Scientist: A binder has to displace water from its target and make up for the hydrogen bonds that water supplied. How can a 71-residue minibinder do that on this bacterial thiol-disulfide isomerase, or thioredoxin?

The target is: MRRRGFLAGALAMGATPVSARPVMPLHESPRQLLSPSFVDGSGQERTLEEFRGRTVLLNVWATWCVPCREEMPALDRLQARLGGPGFHVLALSIDRAGMDAVRRFYRDIGIRHLDLYLIEEMKGMLGFGIIGLPTTILIDPRGLEIARRVGPAEWDSAAALSYFQDIIAEGHNSR

The starting binder is: MPKELIITLEEFREKLEKFKDDPLKVTRKELEQMAEVYRYNLSQLTEEDKEVFEDIVFRIMDYEEEHGIAQ

This is the structural model for those sequences.
């Protein structure tokens, strides 16, 4: 790549920093991820094993968590745009108040595309090694963790959509 | 693996002692380091190690839930 000494240009232009950092920088190598059991909106027990073959964006959150609530609409739009046989947004609540609280929250803010999932709080925190909420884990089709982000993001921004589309297209390249 | 996240089992146990009575003083980075050890070294941890760490996490989460705070 031949750029004409515009390192000074980048510094001097005052351009908004187009963050070159992806929404979820990939780990140097895929990591093992525990698969604790959780329940879906019908009360059926589930594990991450059931999502093999798909890229999964696991978002661990709670209704009382302010930044979690603020980003849920973007996660819903991400699921609407990219959800399908190759990609799933798994919004996994740890609410001790239970599934009815999550269902009420979805209704109140107009969530239309995310499914309902709930895990016991300590199982969710310790099973996924969570240090705070929200925490989002990118899981490849083999069930390995390839990225992790603590804190909210603009999940349906143009940059995020492009990032996830590339990940989905290369679902088997993370061997 | 990022070097700043790697701590030894001995360092993990030192942090358990340091924070077991004062869990809200743990930094985010320290908690991440401890969680990494917990997740990848379960077979090498004693039941006491696990219980102390689990209690630290529970008390942090309980505080955050009570105050509507998140990282």
């Amino acid at each position: 790549m031949r750029r004409r000494g515009f390192l000074a240009g980048a510094l001097a232009m005052g351009a908004t920093p187009v963050s070159a950092r992806p929404v979820m920088p990939l780990h140097e190598s895929p990591r093992q991820l525990l698969s604790p059991s959780f329940v879906d909106g019908s009360g059926q027990e589930r594990t991450l094993e059931e999502f093999r073959g798909r890229t999964v964006l696991l978002n661990v959150w709670a209704t009382w968590c302010v930044p979690c609530r603020e980003e849920m609409p973007a996660l819903d739009r991400l699921q609407a745009r990219l959800g399908g046989p190759g990609f799933h947004v798994l919004a996994l609540s740890i609410d001790r108040a239970g599934m009815d609280a999550v269902r009420r929250f979805y209704r109140d803010i107009g969530i239309r595309h995310l499914d309902l999932y709930l895990i016991e709080e300590m199982k969710g925190m310790l099973g996924f090694g969570i240090i705070g909420l929200p925490t989002t884990i990118l899981i490849d089709p083999r069930g390995l963790e390839i990225a992790r982000r603590v804190g909210p993001a603009e999940w349906d921004s143009a940059a995020a959509l492009s990032y996830f589309q590339d990940i989905i297209a290369e679902g088997h390249n993370s061997r | 693996m990022p070097k700043e996240l790697i701590i030894t089992l001995e360092e993990f146990r030192e942090k358990l002692e340091k924070f077991k009575d004062d869990p809200l003083k743990v930094t985010r980075k320290e908690l991440e380091q401890m969680a990494e050890v917990y997740r990848y070294n379960l077979s090498q941890l004693t039941e006491e190690d696990k219980e102390v760490f689990e209690d630290i996490v529970f008390r942090i989460m309980d505080y955050e839930e009570e105050h509507g705070i998140a990282q």

Colleague: All the structures and binding effects I describe come from computation, with no laboratory measurement behind them.

Scientist: How does E36D affect the favorability of binding?

Colleague: It is predicted to be about the same, so the starting design stays. Binder Glu36, in helix 2, forms a salt bridge with target Arg31. The shorter aspartate loses it, apparently at little cost.

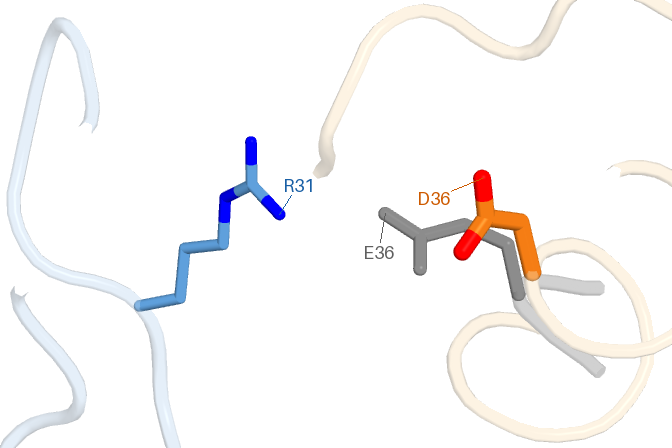
E36D beside target Arg31, with the old side chain gray, the new one orange and target residues blue. Only one of the repeated predictions is pictured each time, with dashes for its possible hydrogen bonds; the text counts only contacts that most of the models share.

Scientist: What do R39V and Q71H together do to binding?

Colleague: Little, by prediction, and neither is kept. In helix 2, binder Arg39 bonds to target Glu145 and the Phe128 backbone, but sits near the target's positive Arg31 and Arg148. Valine simply touches target Gly129, so lost attraction and relieved repulsion may cancel. At the binder's tail, His71 gives up a backbone hydrogen bond to target Leu133.

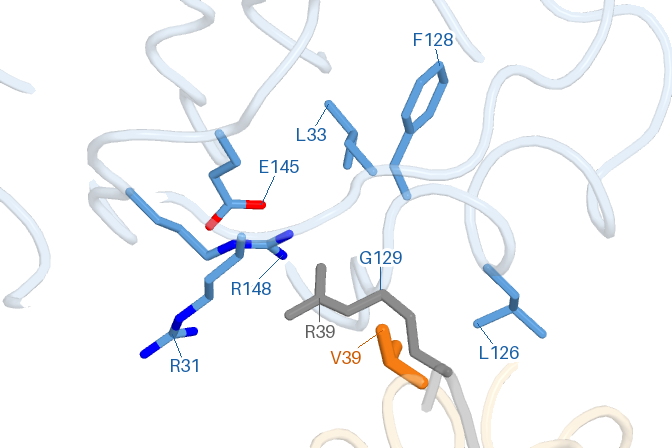
R39V with target residues including Arg31, Phe128, Gly129, Glu145 and Arg148.

Scientist: Does V57Y make the binder stick better?

Colleague: Yes, predicted binding improves, making this the best design so far. Binder Val57, in helix 3, rests against target Met122 and Leu126. Tyrosine reaches across target Met125, Leu126 and Ile130 and hydrogen-bonds to the Ile130 backbone. A ring with a polar tip seems to suit a greasy patch bordered by exposed backbone.

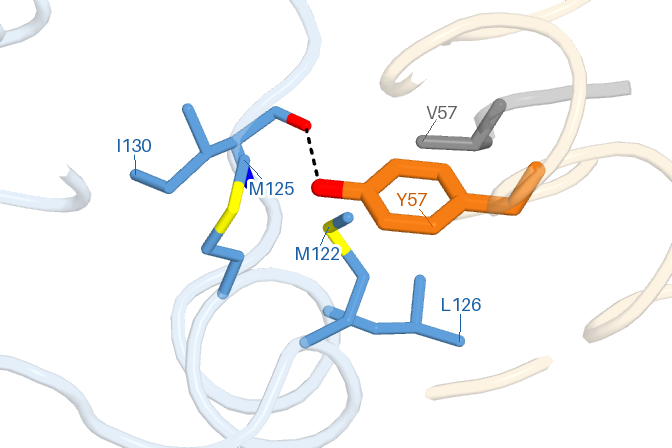
V57Y with target Met122, Met125, Leu126 and Ile130.

Scientist: True or false: adding A70S favors binding.

Colleague: False; modelled binding holds level, and alanine stays. Either residue in the binder's tail loop lies against target Cys65 and Pro67, and the added hydroxyl finds no steady bonding partner on the target.

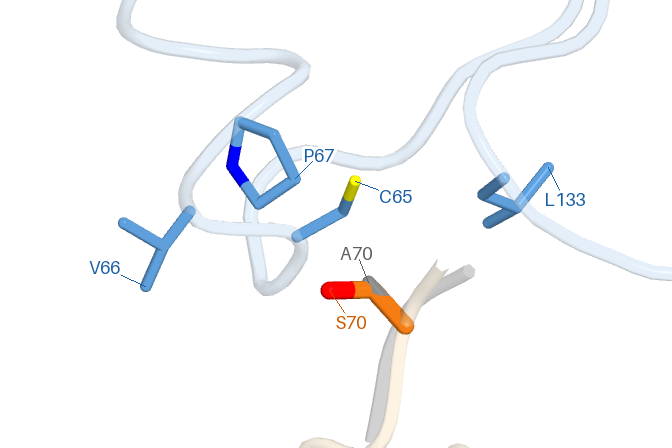
A70S with target Cys65, Val66, Pro67 and Leu133.

Scientist: Would the A35V variant outcompete the best design so far?

Colleague: Yes, by a large predicted margin, so A35V is carried forward with V57Y. Binder Ala35, in helix 2, only grazes target Ile131, whereas valine fits against target Leu126, Gly129 and Ile131. Its branched side chain probably fills a hydrophobic gap. Binder Tyr40 also gains contact with target Arg31.

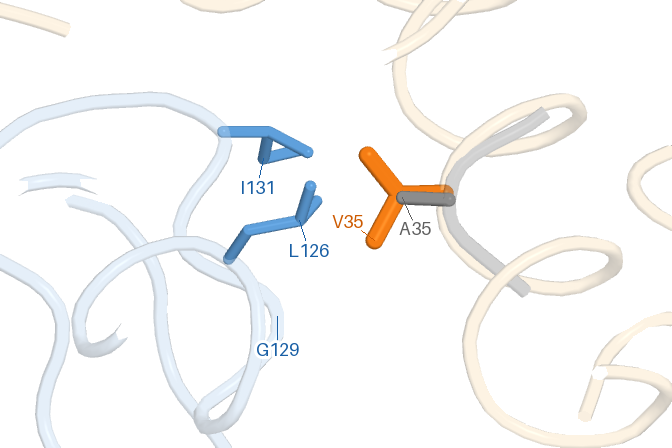
A35V with target Leu126, Gly129 and Ile131.

Scientist: How does the favorability of binding respond to M61Y?

Colleague: It falls steeply in the prediction, so methionine stays. Binder Met61, in helix 3, nestles against target Met122 and Met125. Tyrosine reaches target Trp64 and Ile94 and hydrogen-bonds to Glu121, but leaves Met122, while binder Val35 and Phe53 lose target Leu126. The rigid ring may disturb the surrounding fit.

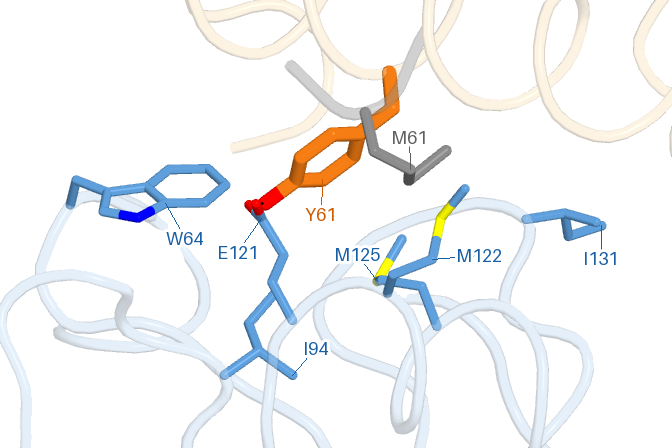
M61Y with target residues including Trp64, Ile94, Glu121, Met122 and Met125.

Scientist: What consequence does Y57M with E65K have?

Colleague: Binding is expected to become much weaker, and both are dropped. Binder Met57 keeps hydrophobic contact but loses the bond to target Ile130. Further along helix 3, Lys65 loses glutamate's hydrogen bond to target Trp64 and its contact with Arg96. This trial alone cannot divide the blame.

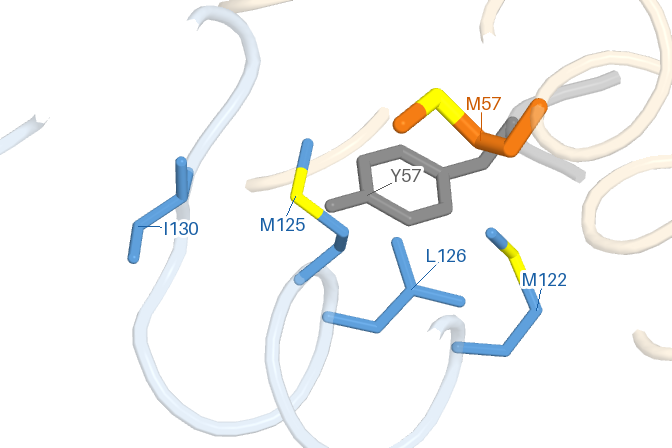
Y57M with target Met122, Met125, Leu126 and Ile130.

Scientist: Does G68Q give the binder a better grip?

Colleague: No, computed binding stays roughly where it was, and glycine remains. Binder Gly68, in the tail loop, brushes target Trp64. Glutamine makes fuller contact with it, to no evident benefit.

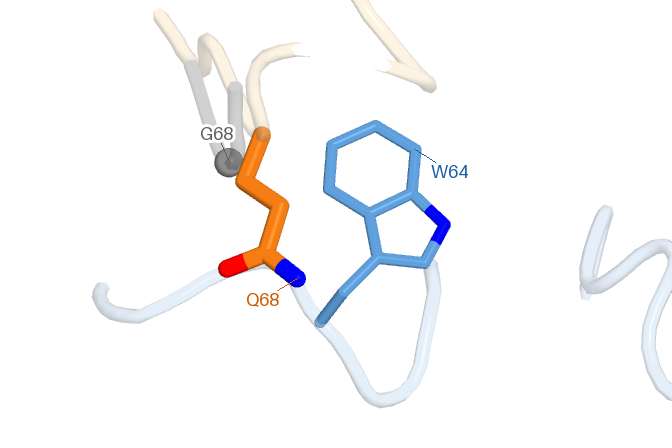
G68Q beside target Trp64.

Scientist: True or false: E65K alone favors binding.

Colleague: False; it is predicted to disfavor binding strongly, so binder Glu65 stays. Lysine still touches target Trp64, but the hydrogen bond and the contact with target Arg96 disappear. A carboxylate can accept a bond from tryptophan and complement a nearby arginine. Lysine does neither, which plausibly explains the loss.

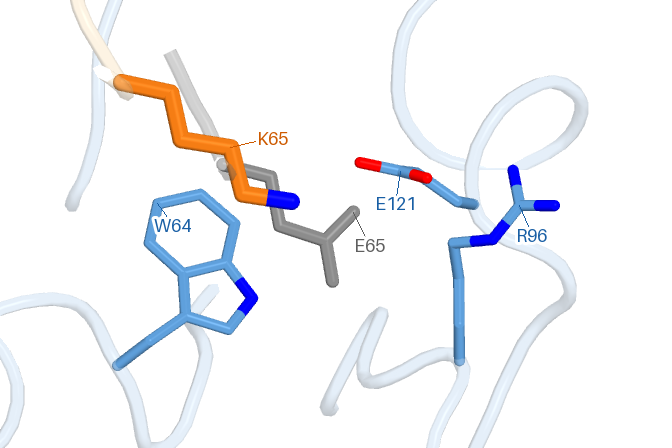
E65K with target Trp64, Arg96 and Glu121.

Scientist: Would a variant with M1K and F58W outcompete the best design so far?

Colleague: No, it is expected to lose and is set aside. Binder Phe58, in helix 3, lies against target Met122 and Lys123. Tryptophan trades Lys123 for target Arg96, and binder Glu54 loses its salt bridge to Lys123. At the binder's start, Lys1 loses only a faint contact with target Arg31, so the bulkier ring is the likelier cause, though unproven.

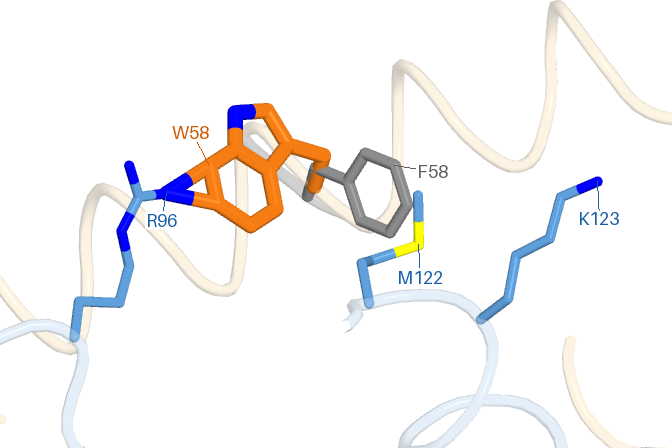
F58W with target Arg96, Met122 and Lys123.

Scientist: How do L31F and F58L affect the favorability of binding?

Colleague: It goes down in the prediction, and neither is kept. Binder position 31, in helix 2, touches target Ile131 with either side chain. Binder Leu58 holds target Met122 but loses Lys123. Both replacements of Phe58 thus lose that contact, although each comes with another mutation.

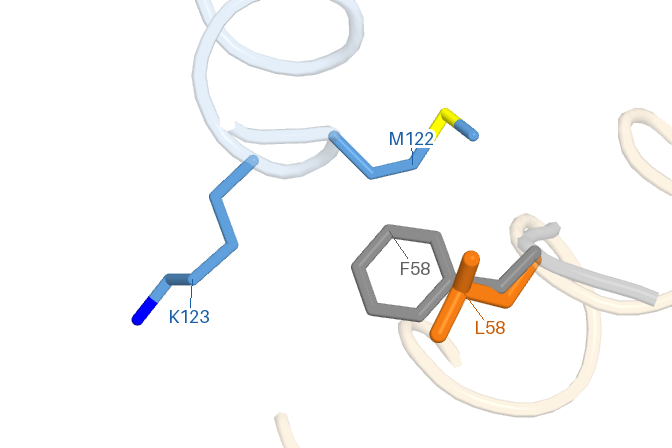
F58L with target Met122 and Lys123.

Scientist: What happens to binding with R39L and E65K?

Colleague: Modelled binding becomes much weaker, so the pair is dropped. Binder Leu39 touches target Gly129 but lacks arginine's hydrogen bond to the Gly127 backbone. Binder Lys65 now pairs with target Glu121, yet sits near positive Arg96 and again lacks the bond to Trp64. E65K alone could account for a loss this large.

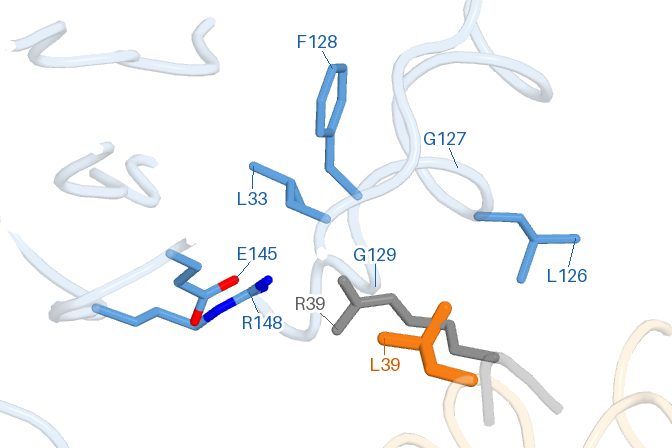
R39L with target residues including Gly127, Phe128, Gly129 and Arg148.

Scientist: Does Y57F help the binder stick?

Colleague: No, predicted binding is far worse, and tyrosine stays. Binder Phe57 still covers target Met125 and Leu126, but without the hydroxyl it cannot bond to the Ile130 backbone. Binder Glu36 and Tyr40 also lose target Arg31. That hydroxyl may help seat the wider interface.

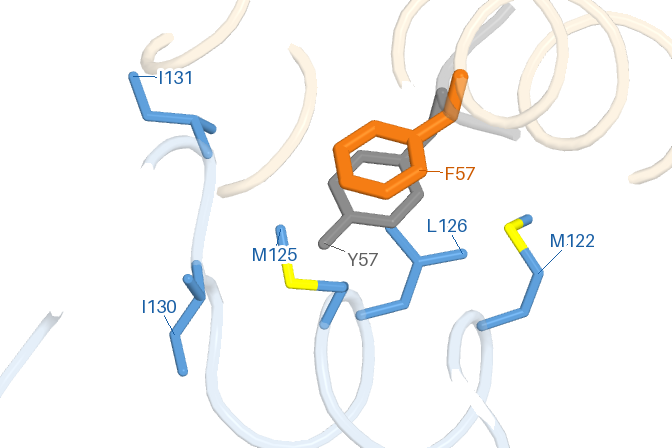
Y57F with target Met122, Met125, Leu126, Ile130 and Ile131.

Scientist: True or false: Y57A favors binding.

Colleague: False; computed binding is far weaker, so it is not kept. Binder Ala57 scarcely reaches target Met122 and Leu126, giving up both the ring's packing and its hydrogen bond.

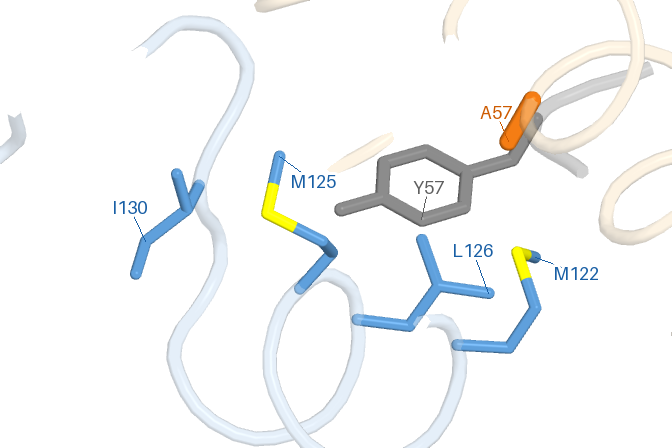
Y57A with target Met122, Met125, Leu126 and Ile130.

Scientist: Would T27S with E36N beat the best design so far?

Colleague: Plausibly not; they are predicted to be evenly matched, so nothing changes. Binder loop position 27 has no lasting target contact either way. Binder Asn36 loses the salt bridge to target Arg31, again suggesting that it is dispensable.

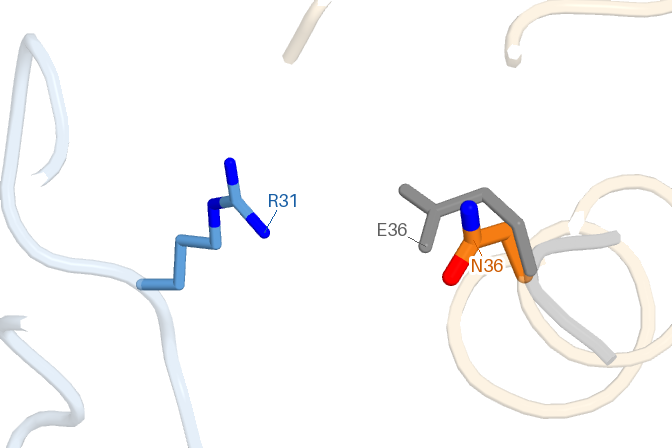
E36N beside target Arg31.

Scientist: How is the favorability of binding affected by E64R with A70H?

Colleague: It goes up in the prediction, and both join the best design so far. Binder Glu64, in helix 3, hardly meets target Trp64, while arginine hydrogen-bonds to the target's Ile131 backbone. Binder His70 keeps target Cys65 and Pro67 and adds packing and a backbone-to-backbone bond with Leu133. Binder Arg28 and Gln71 lose their bonds to those same backbones, so the new partners may be better placed. Neither mutation can take sole credit.

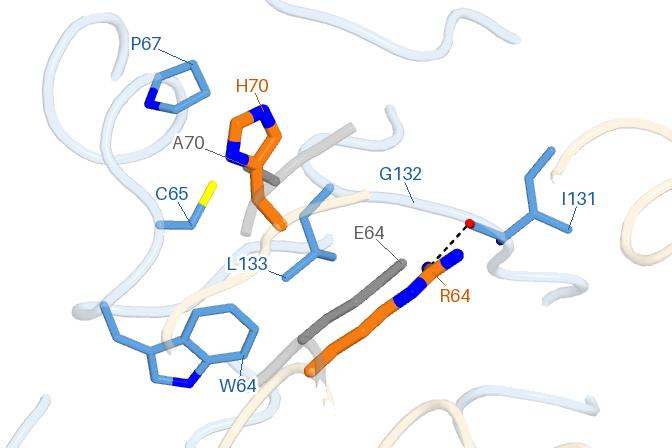
A70H and E64R with target Trp64, Cys65, Pro67, Ile131, Gly132 and Leu133.

Scientist: What consequence does I69H have?

Colleague: Binding is predicted to weaken, so isoleucine stays. Binder Ile69, in the tail loop, only skims target Trp64, and histidine makes no stable contact. Binder His70 loses target Cys65, and binder Glu65 loses target Arg96. The tail may shift, but the direct contacts explain little.

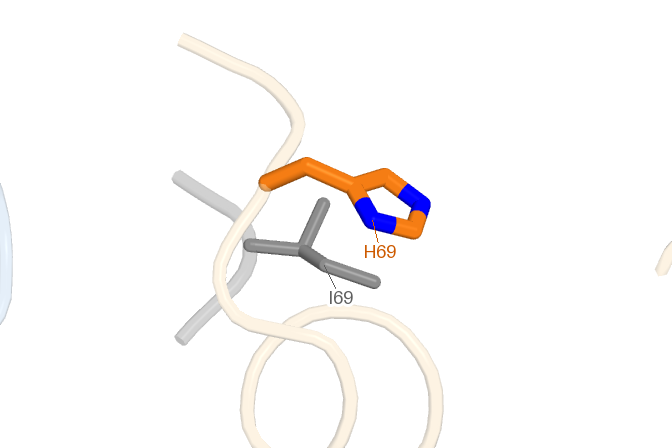
I69H, with no target residue close enough to be drawn.

Scientist: Which design is best overall?

Colleague: The one carrying A35V, V57Y, E64R and A70H. It is predicted to bind far better than the start, with a confidently modelled interface.

Its sequence is: MPKELIITLEEFREKLEKFKDDPLKVTRKELEQMVEVYRYNLSQLTEEDKEVFEDIYFRIMDYREEHGIHQ

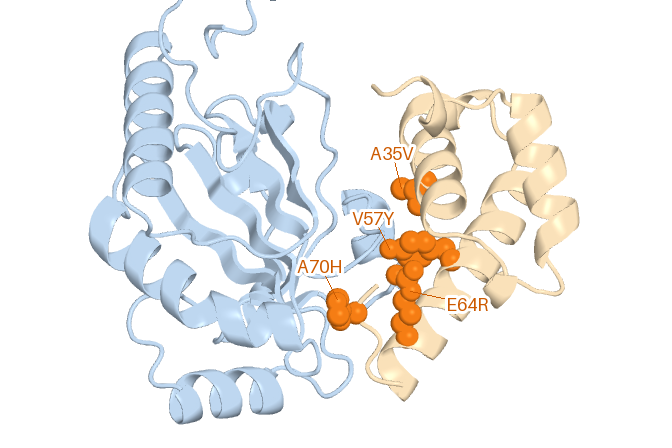
The final complex, with the target pale blue, the binder pale orange and side chains that differ from the start as orange spheres.

Scientist: What does this target want from a binder?

Colleague: The predictions favor snug hydrophobic packing over target Met122, Met125, Leu126 and Ile131, together with hydrogen bonds to the adjoining loop's backbone. On the binder, that means a compact branched valine at 35, tyrosine with its hydroxyl at 57, flexible methionine at 61, and glutamate at 65 facing target Trp64 and Arg96. Binder Arg64 and His70 are favored as a pair, and Ile69 and probably Phe58 are worth keeping.

They disfavor removing the hydroxyl at binder position 57, or placing tyrosine at 61, lysine at 65 or histidine at 69. The salt bridge from position 36 and extra contact from position 68 appear to matter little.